# Designing a minibinder against a histidine phosphatase family protein

Our target is a histidine phosphatase family protein from Verrucomicrobiota.

Here is the target sequence: MKKRFVLCCFLVGLAFSSSFSQSTVFIVRHAEKADDSKDAELSEAGRARAEALANMLRDSKIGVICTTEFKRTQQTAAPLAKALGLTVTTLPAENQAALVAKLRASTATSLVVGHGNTIPDIIKALGITETVNIPDSDYDNLFVVVLGEKPYLIRLHYR

And here is the binder we start from: MTLEEIEEFYEEMLDALRKKLRELRRKLRGRGANRPAIREGIREARRLIRAVERELRRLRRIMRSPNGEAYRKDYQEKVEKLGEKVLIFLD

Folding the sequences together gives this model.
Amino acid sequence: MKKRFVLCCFLVGLAFSSSFSQSTVFIVRHAEKADDSKDAELSEAGRARAEALANMLRDSKIGVICTTEFKRTQQTAAPLAKALGLTVTTLPAENQAALVAKLRASTATSLVVGHGNTIPDIIKALGITETVNIPDSDYDNLFVVVLGEKPYLIRLHYR
Amino acid sequence: MTLEEIEEFYEEMLDALRKKLRELRRKLRGRGANRPAIREGIREARRLIRAVERELRRLRRIMRSPNGEAYRKDYQEKVEKLGEKVLIFLD
Repeated sequence: MKKRFVLCCFLVGLAFSSSFSQSTVFIVRHAEKADDSKDAELSEAGRARAEALANMLRDSKIGVICTTEFKRTQQTAAPLAKALGLTVTTLPAENQAALVAKLRASTATSLVVGHGNTIPDIIKALGITETVNIPDSDYDNLFVVVLGEKPYLIRLHYR
Repeated sequence: MTLEEIEEFYEEMLDALRKKLRELRRKLRGRGANRPAIREGIREARRLIRAVERELRRLRRIMRSPNGEAYRKDYQEKVEKLGEKVLIFLD
């Protein structure tokens, strides 16, 4: 009789065993740029896209926003950052390791605004084995990486 | 990456940068062009081309050396860093 009651207490304890960190990472390319300068700002179309991103993600419980040092990534994140009252974390575009370390350490849902031809490497560094390619004309990809023991990728598009 | 694969990556960077430079030169002659922005893009493309050409020459010297393989990890780190700068510029 005493062993049966002790077993019930241990089963309740096992019901609380381990929620692995399942942080979600949203990853987007910077929106459309206005010109061919070294550090171009967003075009009018790019600014509209940044607003669409903010509208889509405002209820996603994002607590961390990461961009690069380039205006186009910062301006893409800016409407959402303002809507959520968040300070944007700027990490050098060349320092992928620092970005990945921050994302893995975070318990919050994150948004990363990156560059179209470096995002595949970021996704791979997060443990995704699927190959990702972003055509040069595509600004509408929303990548969702769910971190954890077996990370996985969902690829969406937004308007 | 092998030293040969690293060399190929530098060559691909040059091909992409030279293609971009040709595109920018065509745009510079267009009507209504934002010429100051295009000229800035041209200057950056040329700067990156010179940087890649310099590293490619250094790599080819190492590849002809009997001890060239000892430098492979150093060159892998260099090509990855310069590759990211080139890819971001093209983006």

Every structure and outcome we discuss is a computed prediction, not a laboratory measurement.

## Around the target's D36, K38 and E94

We begin in the binder's first helix with L24K. In silico, this mutation should sharply lower affinity for the target. The leucine rests against target D36, whereas the lysine makes a hydrogen bond to that residue's backbone. A positive charge beside an aspartate sounds attractive, but no salt bridge appears, and a hydrogen bond from a flexible side chain is probably poor payment for the lost packing. The starting design remains our baseline, the best design so far.

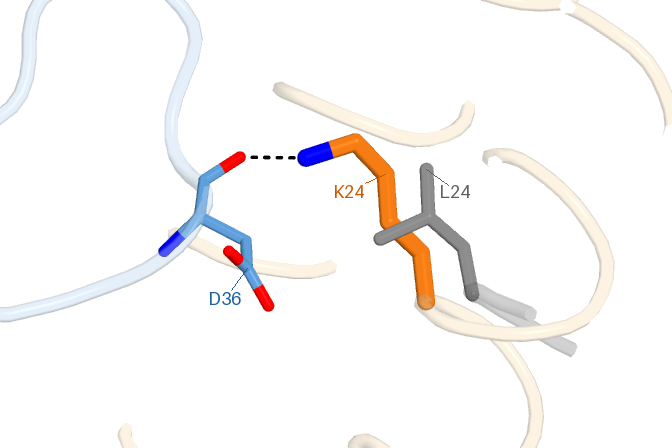
L24K beside target D36, with the old side chain in gray, the new one in orange and the target's residues in blue. Here and below, any dashes link polar atoms that lie close in one sampled model; the text counts only contacts that most of the models share.

Round two takes us to the binder's second helix. The E40D variant, modelled in complex with the target, is seemingly a stronger binder. Glutamate lies against target S37 and K38. Aspartate keeps the contact with S37 and forms a hydrogen bond to the backbone of K38. The charge is the same, so the likely explanation is reach: with one methylene fewer, the carboxylate sits where the backbone can meet it. We carry E40D forward.

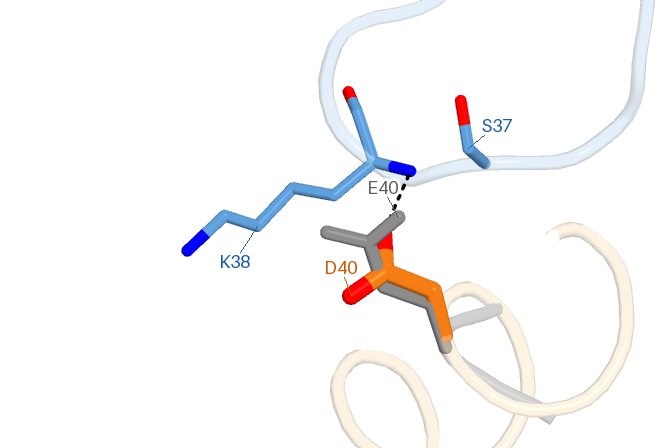
E40D alongside target S37 and K38.

Next is E84R, in the binder's third helix, which the prediction classes as affinity-enhancing. The original glutamate leans on target E94, putting two acids together. Arginine still leans on E94 and adds a hydrogen bond to its backbone. Relief of charge repulsion is a plausible reason for the gain, although this round cannot separate that from the new bond. The baseline now holds E40D and E84R.

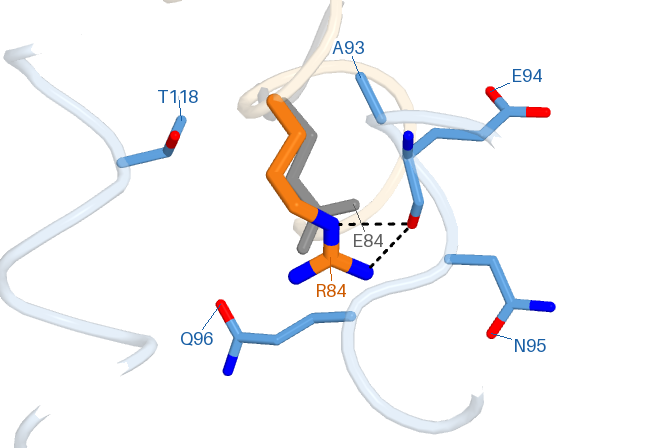
E84R with target A93, E94, N95, Q96 and T118.

In round four we try D40I, and by computation it should weaken binding considerably. Aspartate touches target S37 and bonds to the backbone of K38, while isoleucine only grazes K38. Farther away, binder L87 loses its backbone hydrogen bond to target N117. A hydrocarbon side chain cannot accept a hydrogen bond, so it presumably has little to offer this polar loop. We keep the aspartate.

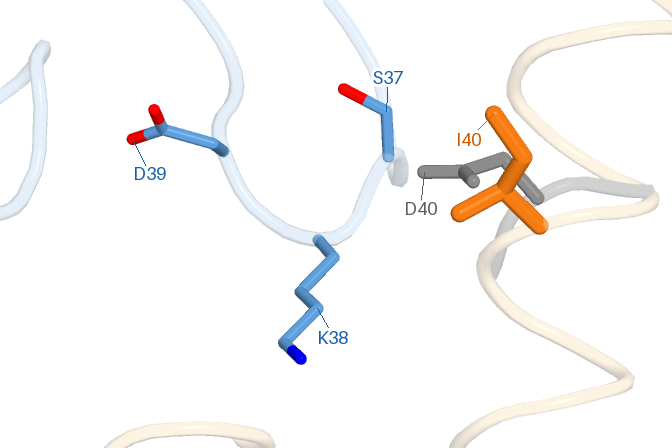
D40I next to target S37, K38 and D39.

## Across the binder's three helices

Now consider F9L, near the start of the first helix. Modelled with the target, this variant seems no different as a binder. Neither phenylalanine nor leucine makes a consistent contact with the target in these structures, and both are hydrophobic, so the interface probably has little to respond to. The mutation is not taken up.

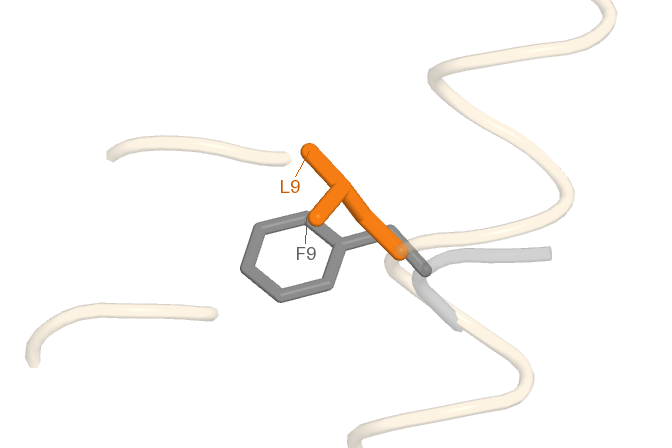
F9L on the binder, with no target residue near enough to be drawn.

Round six is K81R, in the third helix, and its predicted classification is affinity-neutral. Lysine only brushes target E94, and arginine does the same. We have exchanged one long, positive side chain for another at the fringe of the interface, and the guanidinium group finds no new partner. Our baseline keeps K81.

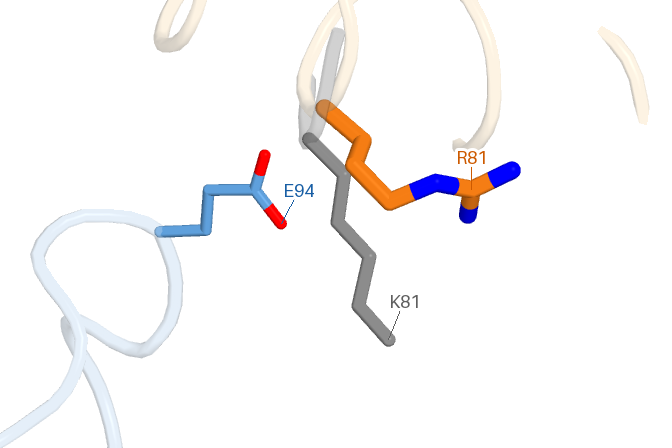
K81R near target E94.

With D40E we restore the starting residue at binder position 40, which in silico should lower affinity. Glutamate settles against target S37 and K38 again, and the hydrogen bond to the K38 backbone disappears. This is round two in reverse, now with arginine at binder position 84, and the agreement supports the idea that length matters even when charge is unchanged. D40 stays.

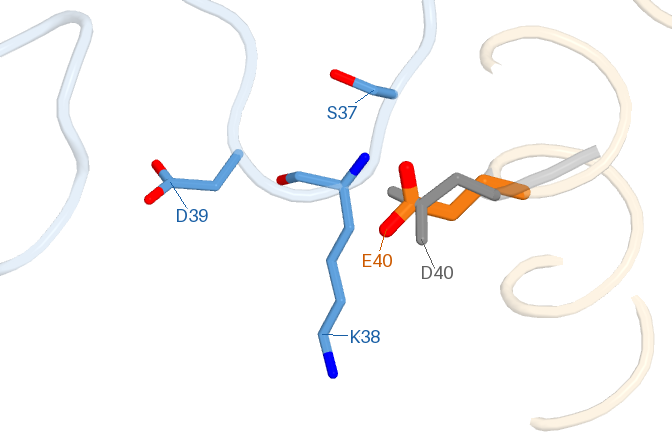
D40E with target S37, K38 and D39.

What about D40K? In the modelled complex, it looks like a much weaker binder. Aspartate's contacts with target S37 and K38 vanish, and lysine finds no lasting replacement. Binder R47 also ends up close to target K38, positive beside positive. We can infer that this loop favors a short, negative hydrogen-bond acceptor, whereas lysine is a long, positive donor. The baseline is unchanged.

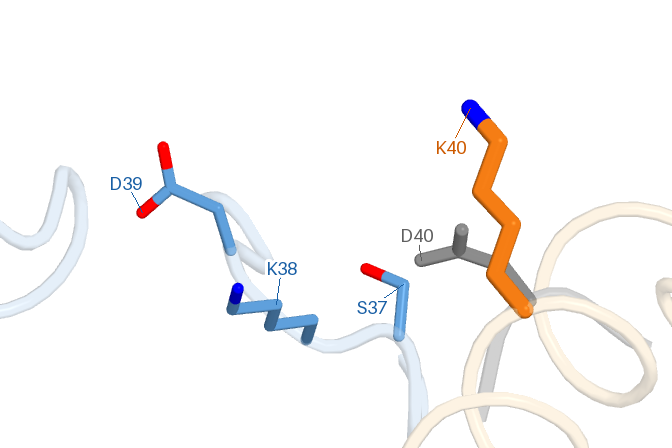
D40K shown with the target's S37, K38 and D39.

## Side chains facing target E94 and D36

Round nine brings R84G, which is predicted to be strongly affinity-reducing. Arginine lies against target E94 and bonds to its backbone. The glycine variant cannot be placed reliably on the target, so we have no new contacts to read. Glycine removes the side chain and makes a helix more flexible, and either effect could contribute. We hold on to R84.

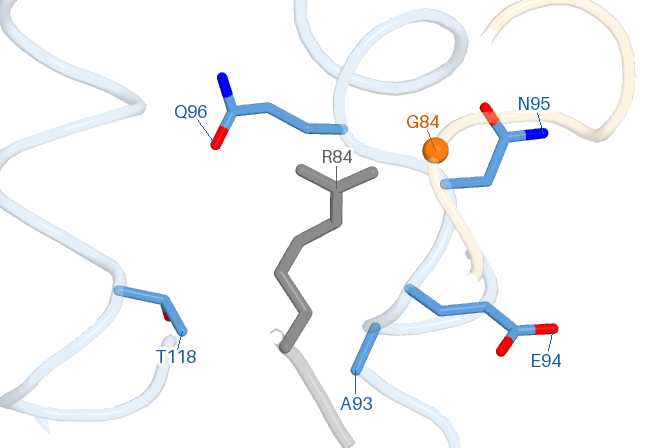
R84G laid onto the baseline's pose, with target A93, E94, N95, Q96 and T118.

Back in the first helix we try K27Y, and the calculation says it should reduce affinity. Lysine forms a salt bridge with target D36, while tyrosine scarcely reaches that residue. The straightforward reading is that this aspartate is best served by a positive partner at position 27, and a neutral aromatic ring cannot stand in for one. The lysine remains.

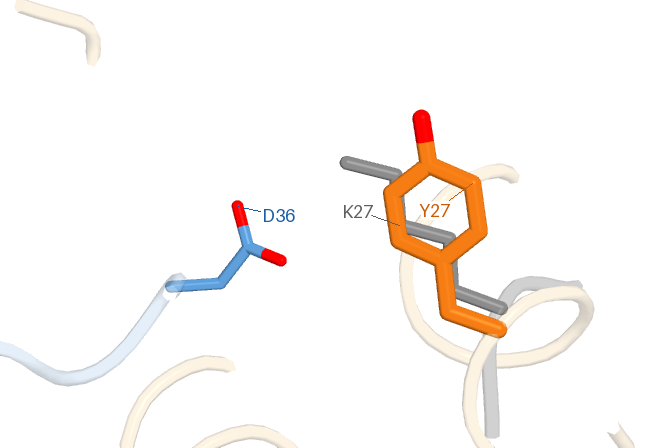
K27Y opposite target D36.

Then comes K85P, in the third helix, a variant that appears to bind far more weakly when modelled. In the current baseline, K85 makes a salt bridge with target E94. With proline, the prediction gives no trustworthy arrangement of the complex. Proline removes the charge and also lacks the backbone amide hydrogen that a helix relies on, so distortion of the helix may matter as much as the missing bridge, or more. We leave it behind.

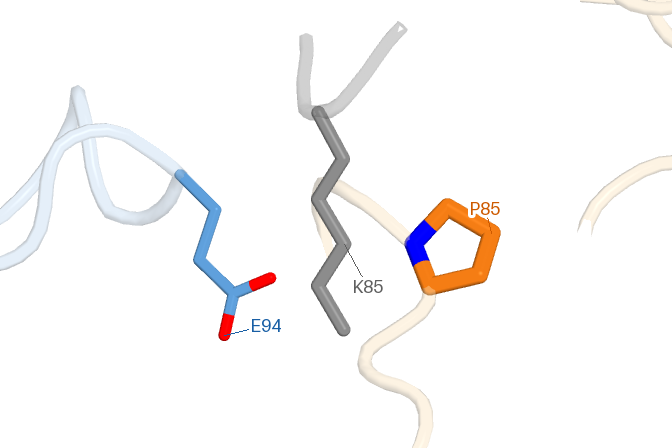
K85P superimposed on the baseline's pose, beside target E94.

## The binder's C-terminal end and second helix

Round twelve is L87Y, near the end of the third helix, and it is computed to be affinity-neutral. Leucine contacts target N117 and T118, and its backbone makes a hydrogen bond to N117. Tyrosine retains only the packing against N117. Meanwhile, binder I88 gains contact with target T118, and the backbone of binder D91 bonds to target R72. The gains and losses may simply cancel, and we stay with leucine.

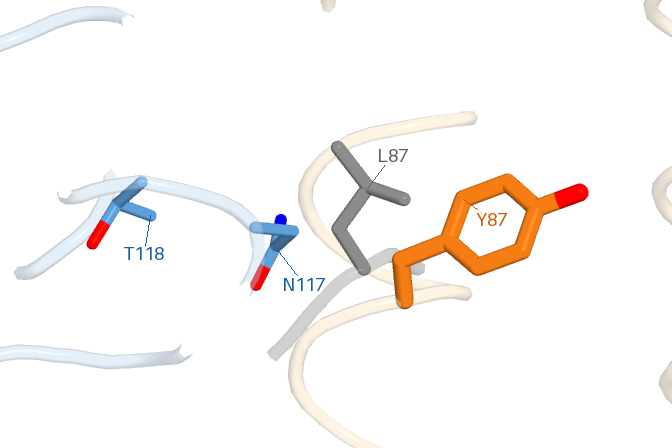
L87Y with target N117 and T118.

We turn to I38K, in the binder's second helix, which in silico should weaken binding. Isoleucine makes only a glancing contact with target D36, and lysine has no persistent contact at all. So small a change hardly explains the result. Perhaps the isoleucine helps hold the binder's helices together, but that is conjecture. The baseline keeps I38.

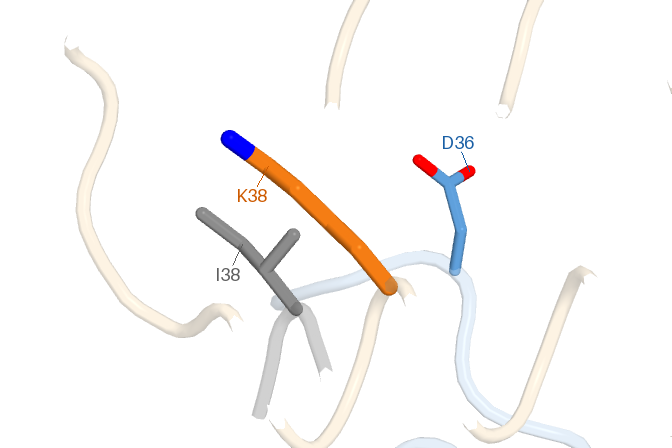
The binder's I38K mutation near target D36.

The L90I variant changes the tip of the third helix, and in complex with the target it is modelled as a weaker binder. Both isomers just skim target N117. Contacts even appear elsewhere: binder I88 meets target T118, and the backbone of binder D91 forms a hydrogen bond to target K33. The contacts therefore do not account for the decline, though isoleucine's branching close to the backbone may suit the helix less well. We retain L90.

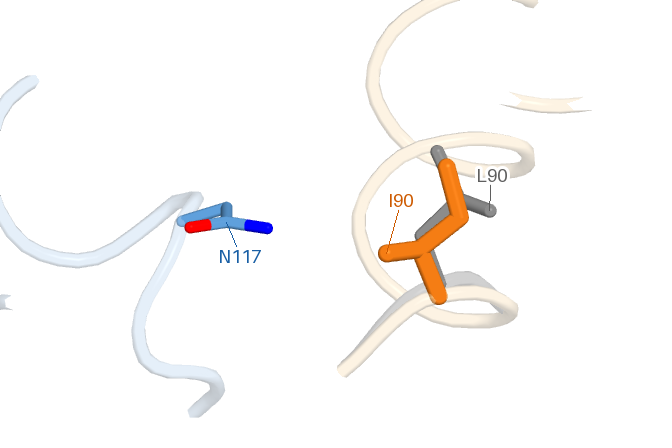
L90I beside target N117.

Round fifteen, D91Q, alters the binder's terminal residue, and its predicted class is affinity-reducing. Aspartate makes a salt bridge with target R29, hydrogen bonds to H30 through both side chain and backbone, and a hydrogen bond to the backbone of G116, all while nestling against H30 and H115. Glutamine instead rests on target G116 and bonds to D136 and to the backbones of G116 and N117.

Other positions shift too. Binder A37 loses contact with target S37, binder I88 with target A93, and binder L87 gives up its backbone bond to target N117, while binder R47 approaches the similarly charged target K38. Neutral hydrogen bonds apparently cannot replace a carboxylate seated among an arginine and histidines, so D91 stays.

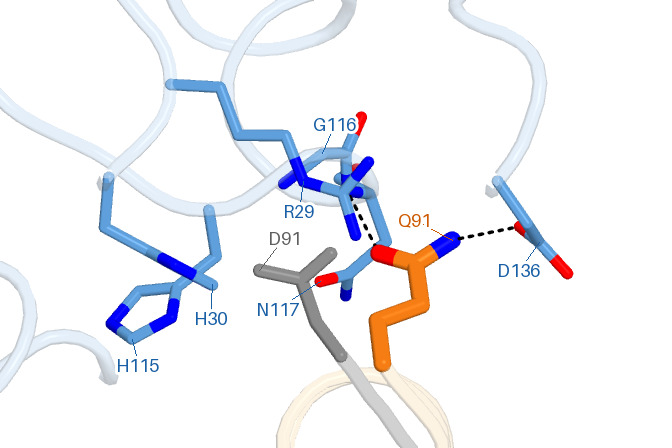
D91Q among target R29, H30, H115, G116, N117 and D136.

## The third helix against target F70, N117 and E94

Now take I88A. In silico, this mutation should raise affinity for the target. Isoleucine sits against target F70, A93 and H115, with a hydrogen bond from its backbone to R72. Alanine preserves all of that except the contact with A93. Elsewhere, binder K85 loses its salt bridge with target E94, and binder K20 comes near another positive residue, target K33.

Those changes sound unfavorable, so the contacts alone do not explain the gain. One possibility is that isoleucine crowds this spot and a methyl group lets the helix settle more comfortably. I88A joins E40D and E84R in the baseline.

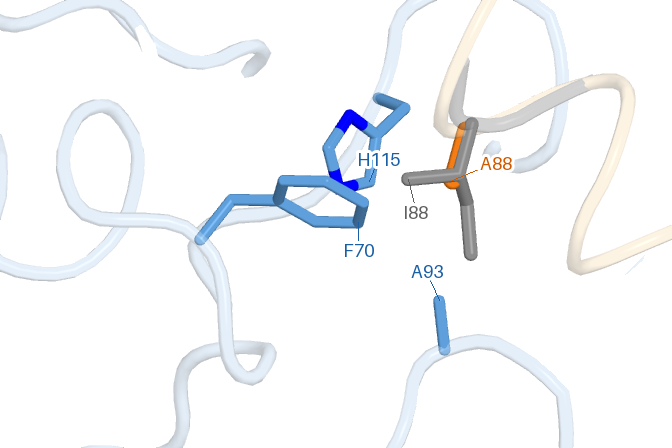
I88A with target F70, A93 and H115, the previous binder laid onto the new pose.

Next door we try L87M, and the modelled variant seems to bind about as well as the baseline. Leucine now touches target L7 as well as N117 and T118. Methionine loses L7 but keeps the other two, along with the backbone hydrogen bond to N117, and binder K20 is no longer close to target K33. Taken with the tyrosine result, this suggests a position that accepts several large, mostly nonpolar side chains. We keep L87.

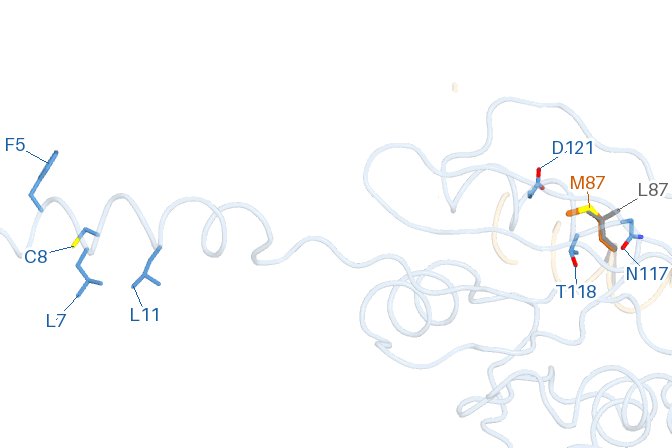
L87M with target residues including F5, L7, N117 and T118.

Round eighteen is R84N, which the prediction labels affinity-neutral. In this baseline, arginine lies against target E94 and Q96 and makes a hydrogen bond to Q96. Asparagine contacts only E94. Binder K81 now also meets target E94, while binder L87 loses its backbone bond to target N117. Since a neutral amide does about as well here, the earlier gain at position 84 may owe more to removing glutamate than to adding arginine. R84 remains in place.

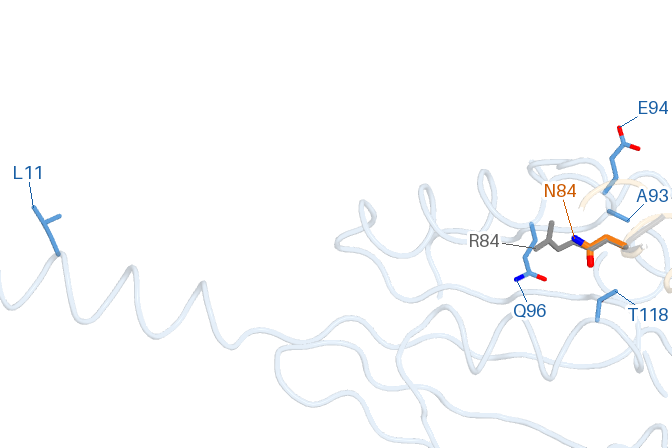
R84N with target L11, A93, E94, Q96 and T118.

## The interface as a whole

Our best design carries E40D, E84R and I88A. It is predicted to bind far better than the starting design, and its interface is modelled with confidence.

Here is its sequence: MTLEEIEEFYEEMLDALRKKLRELRRKLRGRGANRPAIRDGIREARRLIRAVERELRRLRRIMRSPNGEAYRKDYQEKVEKLGRKVLAFLD

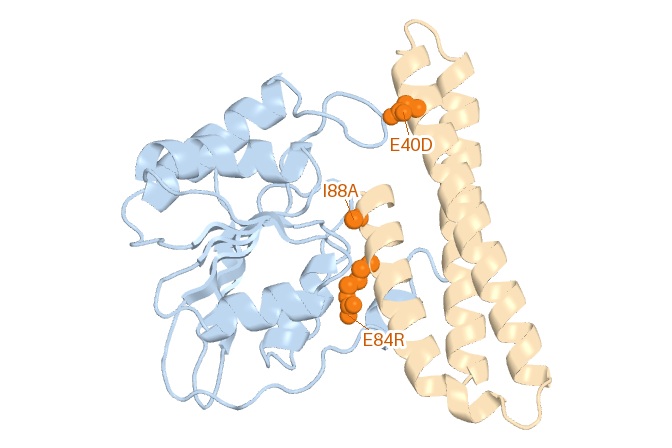
The whole final complex, with the target in pale blue, the binder in pale orange and the side chains changed by E40D, E84R and I88A as orange spheres.

So what does this target want? Along its loop from D35 to K38, the predictions favor a lysine at binder position 27 to pair with target D36, and a leucine at position 24 to rest against the same residue. At binder position 40 they favor aspartate, which bonds to the backbone of target K38. A longer acid does worse there, and isoleucine or lysine much worse.

At the binder's C-terminal end, they favor an aspartate at position 91, facing target R29, H30 and H115, and a small side chain at position 88, against target F70 and H115. Binder position 84, beside target E94, does well with a polar, nonacidic residue, either arginine or asparagine. Binder position 87 is forgiving, with leucine, methionine or tyrosine all serving against target N117.

Finally, the predictions argue against glycine at binder position 84 or proline at 85, and against lysine in place of the binder's hydrophobic L24 or I38. They also favor leaving binder L90 alone: as with I38, a residue can make very little contact with the target and still matter to the predicted binding.